# Designing a minibinder against L-rhamnose mutarotase

The binder covers a stretch of β-sheet, rich in aromatic side chains, and the neighbouring loops and helices of L-rhamnose mutarotase from the Terrabacteria group. Every structure and binding effect described here is computed, not measured.

Target sequence: MSVKPGYEEEYKRRHDEIWPEMLEALQRAGARNYSIFRHGTQLFAYLETDDFERMAKTLAADPVNQRWQQWMAEIMTQEIDPQTQWPPLLPEMFHMD

Starting binder, 63 residues: SNRRVRTFVFEFDGETYVAIVIEVDGRPTAEFYAKEDEEAERLLAAEPTDDPDPNAVFLPYAI

In silico complex, binder last:
């Protein structure tokens, strides 16, 4: 998954202002220490969870997450960014403890 | 400061990469390398990963 070109700062702004209920939805699903990093327009995540499959199912069924995904879809794409070189350290786009 | 190093091998756009995730005081940072990158090999030799953590997950997508 990636952010549409030109929307990198908007992606960061939306996460800086993440809905309190979306943060709660992530916590209820069991996500901890969740960080999002960007390379070009591509997005990557690191997180910790006791049961990834249960977390994924919980989020997929969560109405708040469904609304978040629908809203974020406006600035996201499945297009692959054809970056040919990776910087050593990627910008952080989001972090939740 | 408490420091942990985790390494993930992942595929992206038909290529294999290594993510080196370094936690400092519990907060992750990430450095990404192509699998055959000499710098990644040197870093992993100099800073071996801690034991695998089944609860740590790395994903090629995000919210």
């Amino acid at each position: 998954m990636s952010v549409k070109p030109g929307y990198e700062e908007e992606y960061k702004r939306r996460h800086d202002e993440i809905w309190p209920e979306m943060l709660e939805a992530l916590q209820r699903a069991g996500a901890r220490n969740y960080s999002i990093f960007r390379h070009g327009t591509q997005l990557f995540a690191y997180l910790e969870t006791d049961d990834f499959e249960r977390m994924a199912k919980t989020l997929a069924a969560d109405p708040v997450n469904q609304r978040w995904q629908q809203w974020m879809a406006e600035i996201m794409t499945q297009e692959i960014d054809p970056q040919t070189q990776w910087p050593p350290l990627l910008p952080e786009m989001f972090h939740m403890d | 400061s408490n420091r942990r190093v985790r390494t993930f091998v992942f595929e992206f756009d038909g290529e294999t990469y290594v993510a080196i995730v370094i936690e400092v005081d519990g907060r992750p940072t990430a450095e990404f390398y192509a699998k055959e990158d000499e710098e990644a090999e040197r870093l992993l030799a100099a800073e071996p990963t801690d034991d695998p953590d089944p609860n740590a997950v790395f994903l090629p997508y995000a919210i």

Each variant is compared with the baseline, the best design so far. Replacements are always in the binder, and target residues are labelled as such.

## 1. P28R, L59Y

Pro28 rests on target Asn33, Ser35 and Tyr46, and Leu59 on target Phe52. What do P28R and L59Y do?

Result: Predicted binding is weaker. Arg28 hydrogen-bonds to target Asn33 and Ser35, and Tyr59 reaches target Trp86, but the binder shifts and loses contacts elsewhere, perhaps to accommodate the added bulk.

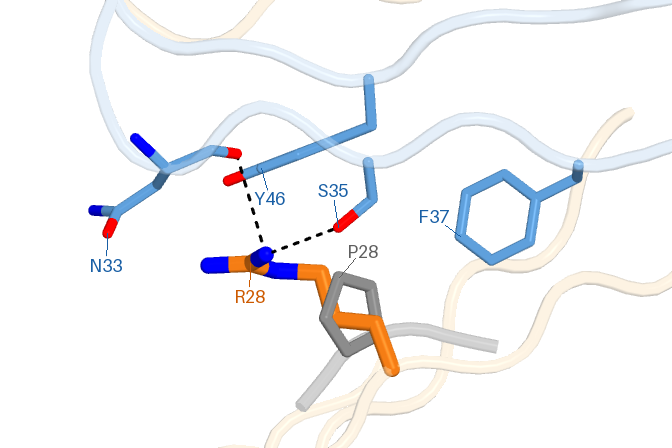
P28R (old side chain gray, new orange) with target Asn33, Ser35, Phe37 and Tyr46 (blue), the old binder overlaid on the new pose. Only one of the repeated predictions is pictured each time, with dashes for its possible hydrogen bonds; some don't hold up in repeat predictions, and the text doesn't count them.

## 2. P28H, A30W, A62V

Pro28, Ala30 and Ala62 touch target Tyr46, Phe37 and Ile36, respectively. How do P28H, A30W and A62V fare?

Result: The variant is far less likely to bind, by the model. It has no reliable placement, so crowding at the alanine sites is only a guess.

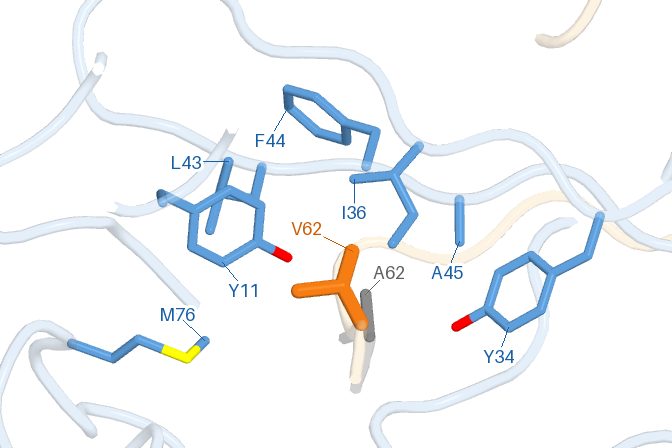
A62V with target Tyr34, Ile36 and Leu43.

## 3. R6E, A62I

Arg6, in the first strand, hydrogen-bonds to target Tyr46, while Ala62 meets target Ile36. What follows from R6E and A62I?

Result: Predicted affinity decreases sharply, and no convincing complex forms. Position 62 may again lack room, though the charge reversal could also be responsible.

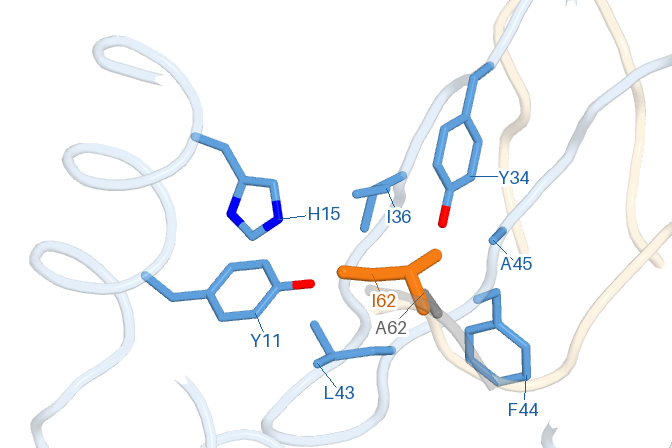
A62I with target Tyr34, Ile36 and Leu43.

## 4. P28K, I63L

Pro28 lies against the target's sheet, and terminal Ile63 against target Leu26 and Tyr34. What about P28K with I63L?

Result: The pair is predicted to improve binding and joins the baseline. Lys28 forms a salt bridge with target Glu92 and hydrogen-bonds to target Asn33, Ser35 and His95. Leu63 adds target Leu47 and Met55. Lysine's charged tip seems suited to that polar patch, though either replacement could contribute.

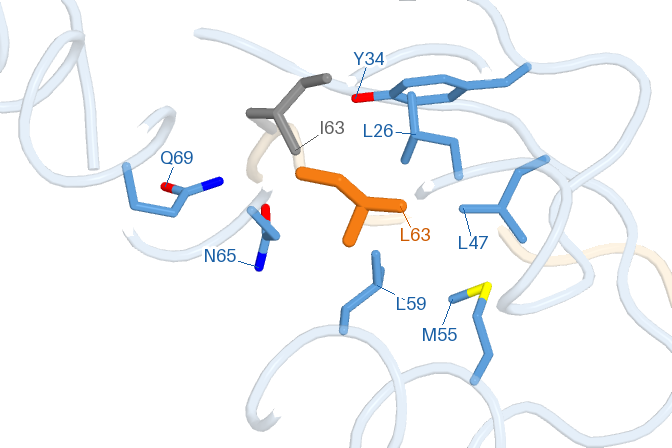
I63L with target Leu26, Tyr34, Leu47 and Met55.

## 5. D13E, A34P

Loop residue Asp13 touches target Ile80, while Ala34 has no lasting partner. How do D13E and A34P compare?

Result: Predicted binding is much weaker. Glu13 still touches target Ile80 and Pro34 adds nothing, so the contacts offer no explanation.

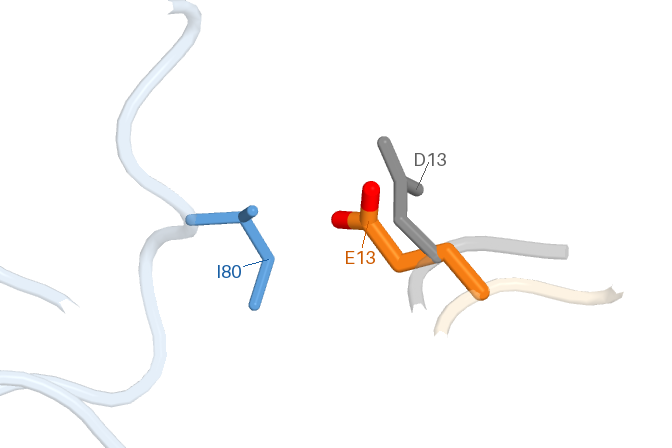
D13E beside target Ile80.

## 6. F12L, Y17H

Phe12 sits on target Gln42 and Ile80, and Tyr17 on target Trp86. What comes of F12L and Y17H?

Result: They are predicted to impair binding. Leu12 trades target Ile80 for Phe44, and His17 loses target Trp86. The missing aromatic contact is a plausible cause.

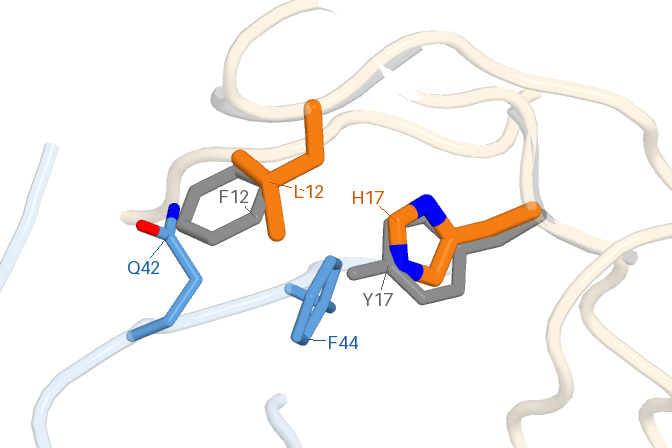
F12L and Y17H with target Gln42 and Phe44, the old binder overlaid on the new pose.

## 7. Y17N, R27K, L63I

Tyr17 meets target Trp86, Arg27 grazes target Glu92 and His95, and Leu63 reaches target Leu47 and Met55. What do Y17N, R27K and L63I bring?

Result: Predicted affinity decreases. Asn17 only brushes target Trp86, Lys27 holds nothing, and Ile63 gives up target Leu47 and Met55. Reduced packing, perhaps at the tryptophan, may account for it.

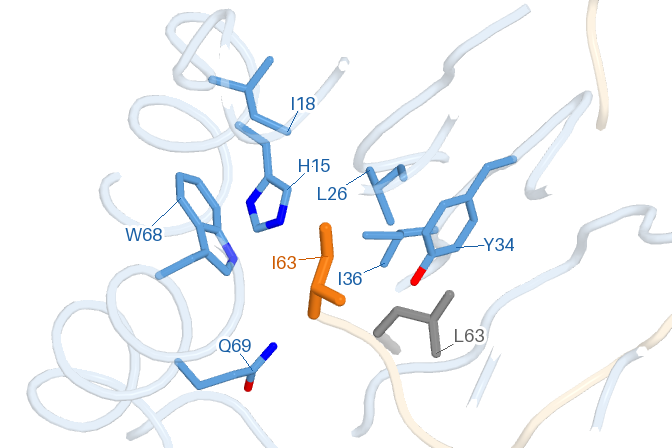
L63I with target His15, Leu26 and Tyr34.

## 8. E23H, A30M, Y61I

Glu23 hydrogen-bonds to target Asn33, while Ala30 and Tyr61 pair backbones with target Leu90 and Leu43. How do E23H, A30M and Y61I fare?

Result: They are predicted to weaken binding greatly. The binder moves, Ile61 pairs with target Ala45 instead, and Met30 loses its backbone bond. As with tryptophan, position 30 may lack space.

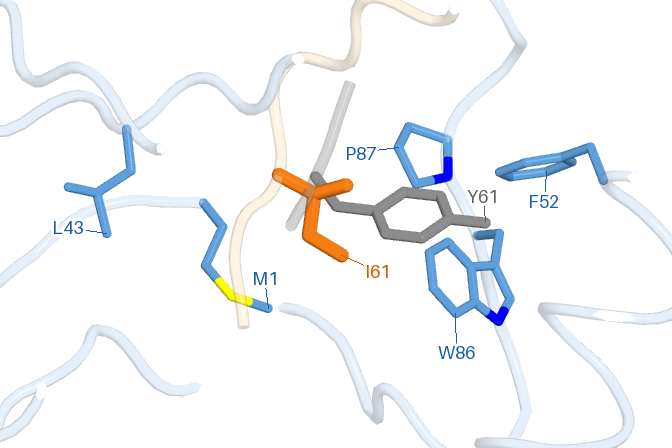
Y61I with target Met1, Trp86 and Pro87.

## 9. F12L, E31L, F32I

Phe12 touches target Gln42 and Ile80. In the third strand, Glu31 meets target Leu89, and Phe32 target Phe44, Trp86 and Leu90. What happens with F12L, E31L and F32I?

Result: Predicted binding is stronger, and all three carry forward. Leu12 reaches target Phe44, Leu31 adds target Pro88, and Ile32 keeps the ring's partners. Aliphatic side chains may fit this nonpolar surface better, though none can be credited alone.

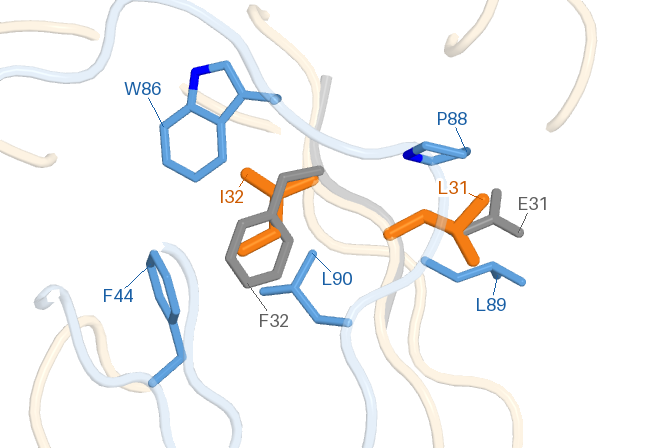
F32I and E31L with target Phe44, Trp86, Pro88, Leu89 and Leu90.

## 10. E23T, I32D

Glu23 bonds to target Asn33, and Ile32 sits among target Phe44, Trp86 and Leu90. What do E23T and I32D do?

Result: Predicted affinity decreases steeply. The binder shifts, Thr23 grazes target Tyr46, and Asp32 loses contact, probably because burying a charge among hydrophobic groups is costly.

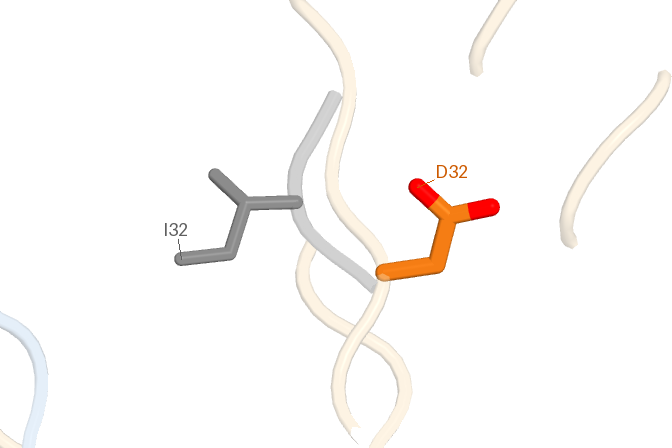
I32D, the old binder overlaid on the new pose, with no target residue near enough to draw.

## 11. Y17S, L31Q, I32F

Tyr17, Leu31 and Ile32 cover the target loop from Trp86 to Leu90. What about Y17S, L31Q and I32F?

Result: By the model, this variant is much less likely to bind. Ser17 and Gln31 disengage, and Phe32 meets target His39 and Phe44 in an altered pose. Losing nonpolar cover probably loosens the hold on the loop.

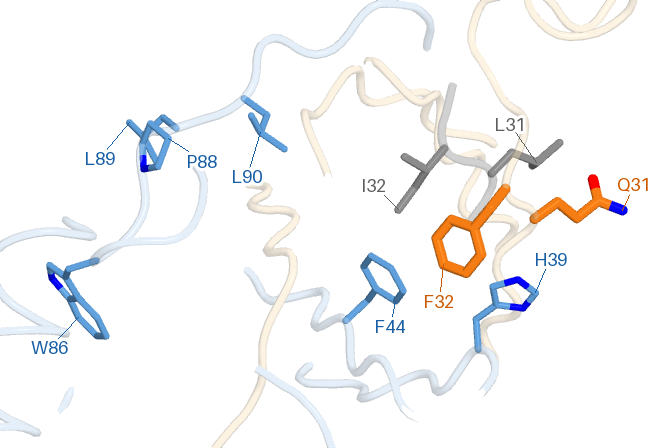
I32F and L31Q with target His39, Phe44, Pro88 and Leu89.

## 12. E23R, L63D

Glu23 bonds to target Asn33, and Leu63 nestles against target Tyr34, Leu47 and Met55. How do E23R and L63D compare?

Result: They are predicted to impair binding severely, leaving no dependable pose. Aspartate likely suits the hydrophobic pocket poorly, although Arg23 may share the blame.

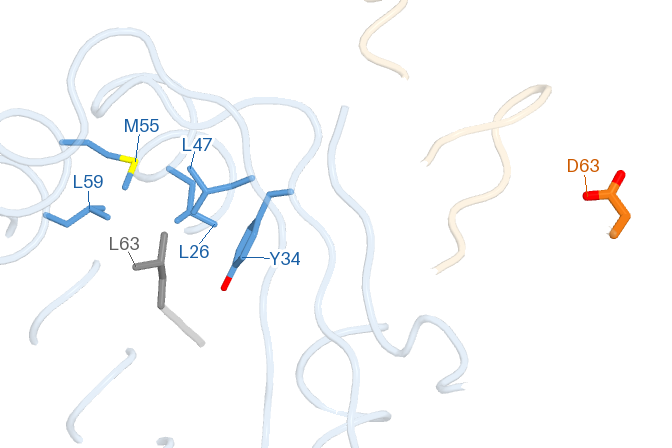
L63D overlaid on the earlier pose, with target Leu26, Tyr34, Leu47 and Met55.

## 13. V21M, P60Q

Val21, in the second strand, touches target Tyr46, and loop residue Pro60 touches target Phe44. What follows from V21M and P60Q?

Result: Predicted binding is far weaker. Both contacts persist, but Lys28 loses its salt bridge. Extra bulk or the loss of proline's rigidity might disturb the wider interface.

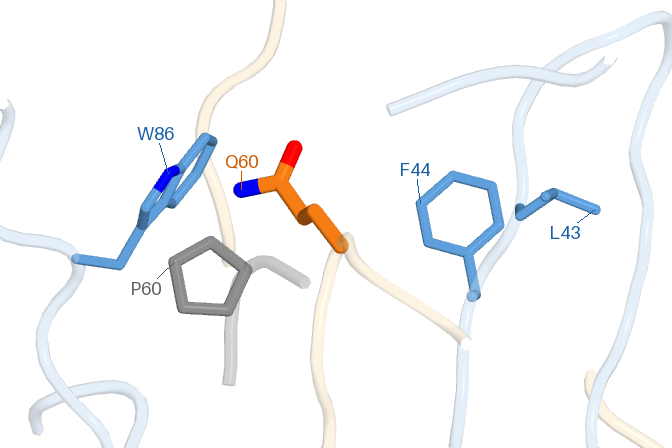
P60Q with target Leu43, Phe44 and Trp86.

## 14. L12F, I32V

Leu12 and Ile32 both lean on target Phe44. What comes of L12F and I32V?

Result: Predicted affinity is essentially unchanged, and the baseline stays. Both leave target Phe44, while Phe12 gains target Ile80 and Trp86, possibly offsetting the loss.

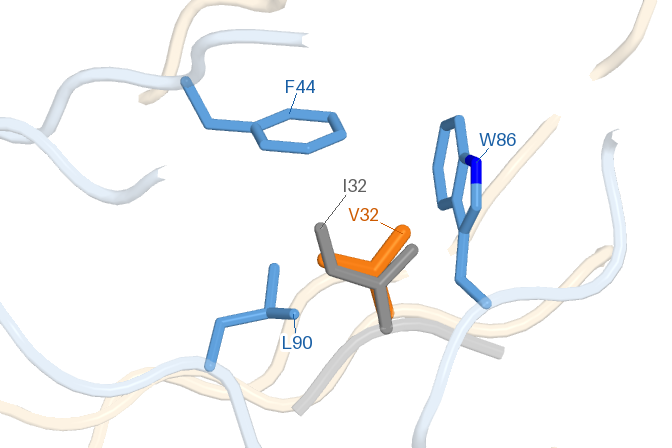
I32V with target Phe44, Trp86 and Leu90.

## 15. K35E, L63I

Lys35 has no lasting target contact, while Leu63 meets target Tyr34, Leu47 and Met55. How do K35E and L63I fare?

Result: Predicted binding is about the same, so neither is kept. Ile63 touches target Leu26 and Tyr34, and its backbone gains bonds to target Tyr11 and His15. Isoleucine appears tolerated, hinting that variant 7 suffered from its other replacements.

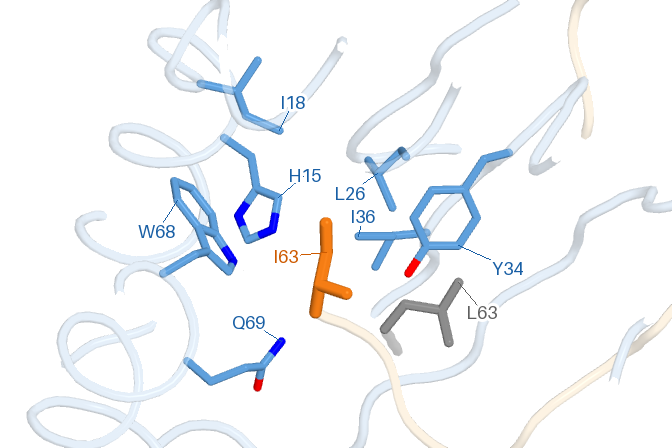
L63I with target His15, Leu26 and Tyr34.

## 16. L12F, I32F, R42E

Leu12 and Ile32 share target Phe44, while Arg42, in the binder's helix, has no steady target partner. What do L12F, I32F and R42E bring?

Result: Predicted affinity decreases. Phe12 swaps target Phe44 for Ile80, Phe32 keeps isoleucine's partners, and Lys28 loses its salt bridge. Since variant 14 tolerates Phe12, the larger ring at 32 or Glu42 is the likelier cause.

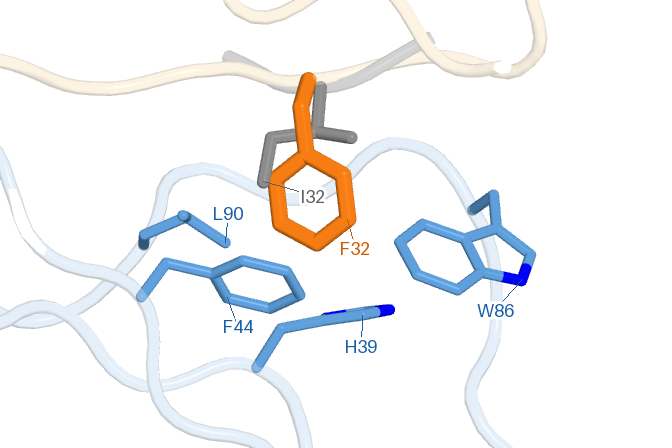
I32F with target His39, Phe44, Trp86 and Leu90.

## 17. F10L, P60W

Phe10 and Pro60 both press against target Phe44. What happens with F10L and P60W?

Result: The pair is predicted to weaken binding drastically. Trp60 adds target Trp86, but Leu10 loses contact and Lys28's salt bridge disappears. The added ring apparently cannot make up for those losses.

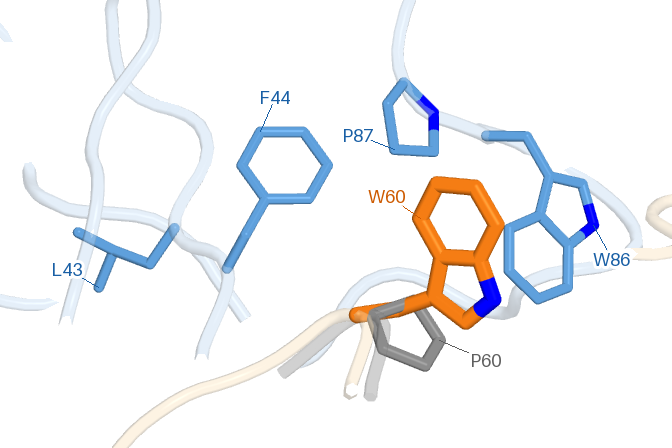
P60W with target Phe44, Trp86 and Pro87.

## 18. A34P, E41K

Neither Ala34, in the third strand, nor Glu41, in the helix, steadily touches the target. What do A34P and E41K do?

Result: They are predicted to strengthen binding and are kept. Neither makes steady contact, but Lys28 pairs backbones with target Glu92 and binder Thr29 meets target Leu89, suggesting an indirect effect. A34P also appears in variant 5, so the accompanying replacement or the background evidently matters.

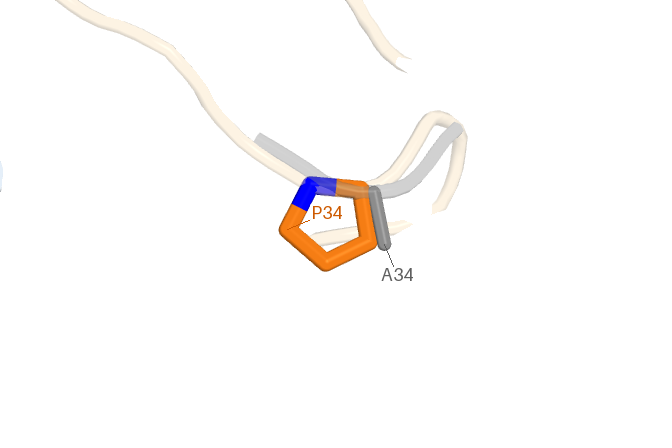
A34P, with no target residue near enough to draw.

## What does this target want from a binder?

Variant 18 is the best design, with far stronger predicted binding than the start. It carries F12L, P28K, E31L, F32I, A34P, E41K and I63L.

Final binder: SNRRVRTFVFELDGETYVAIVIEVDGRKTALIYPKEDEEAKRLLAAEPTDDPDPNAVFLPYAL

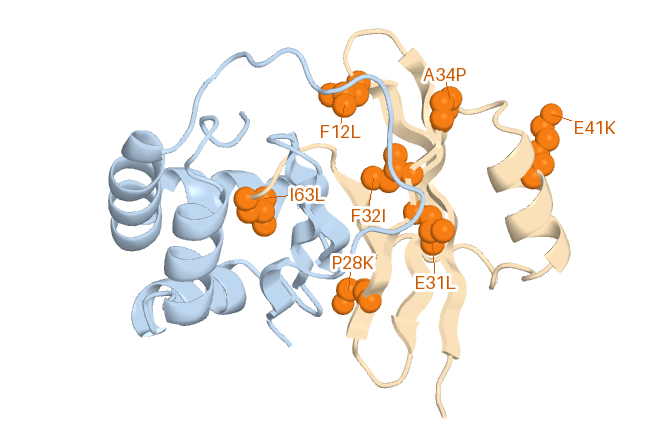
The final complex, target pale blue and binder pale orange, with side chains that differ from the start as orange spheres.

Replacements always come in groups here, so preferences at single positions are inferences. The predictions favor a binder that extends the target's sheet, with Val57 and Leu59 pairing backbones with target Leu47 and Ala45. Binder Phe10, Phe58 and Pro60 cover target Phe44, and leucine or isoleucine at 63 sits beside target Tyr34.

Along the target loop from Trp86 to Leu90, they favor tyrosine at binder position 17, leucine at 31 and a branched aliphatic residue at 32. Lysine at 28 complements the polar patch around target Asn33, Ser35 and Glu92.

They disfavor aspartate at 32 or 63, smaller polar residues at 17, larger side chains in place of Ala30 or Ala62, and the loss of Pro60. New contacts are not enough on their own: every variant that shifts the binder's pose has weaker predicted binding.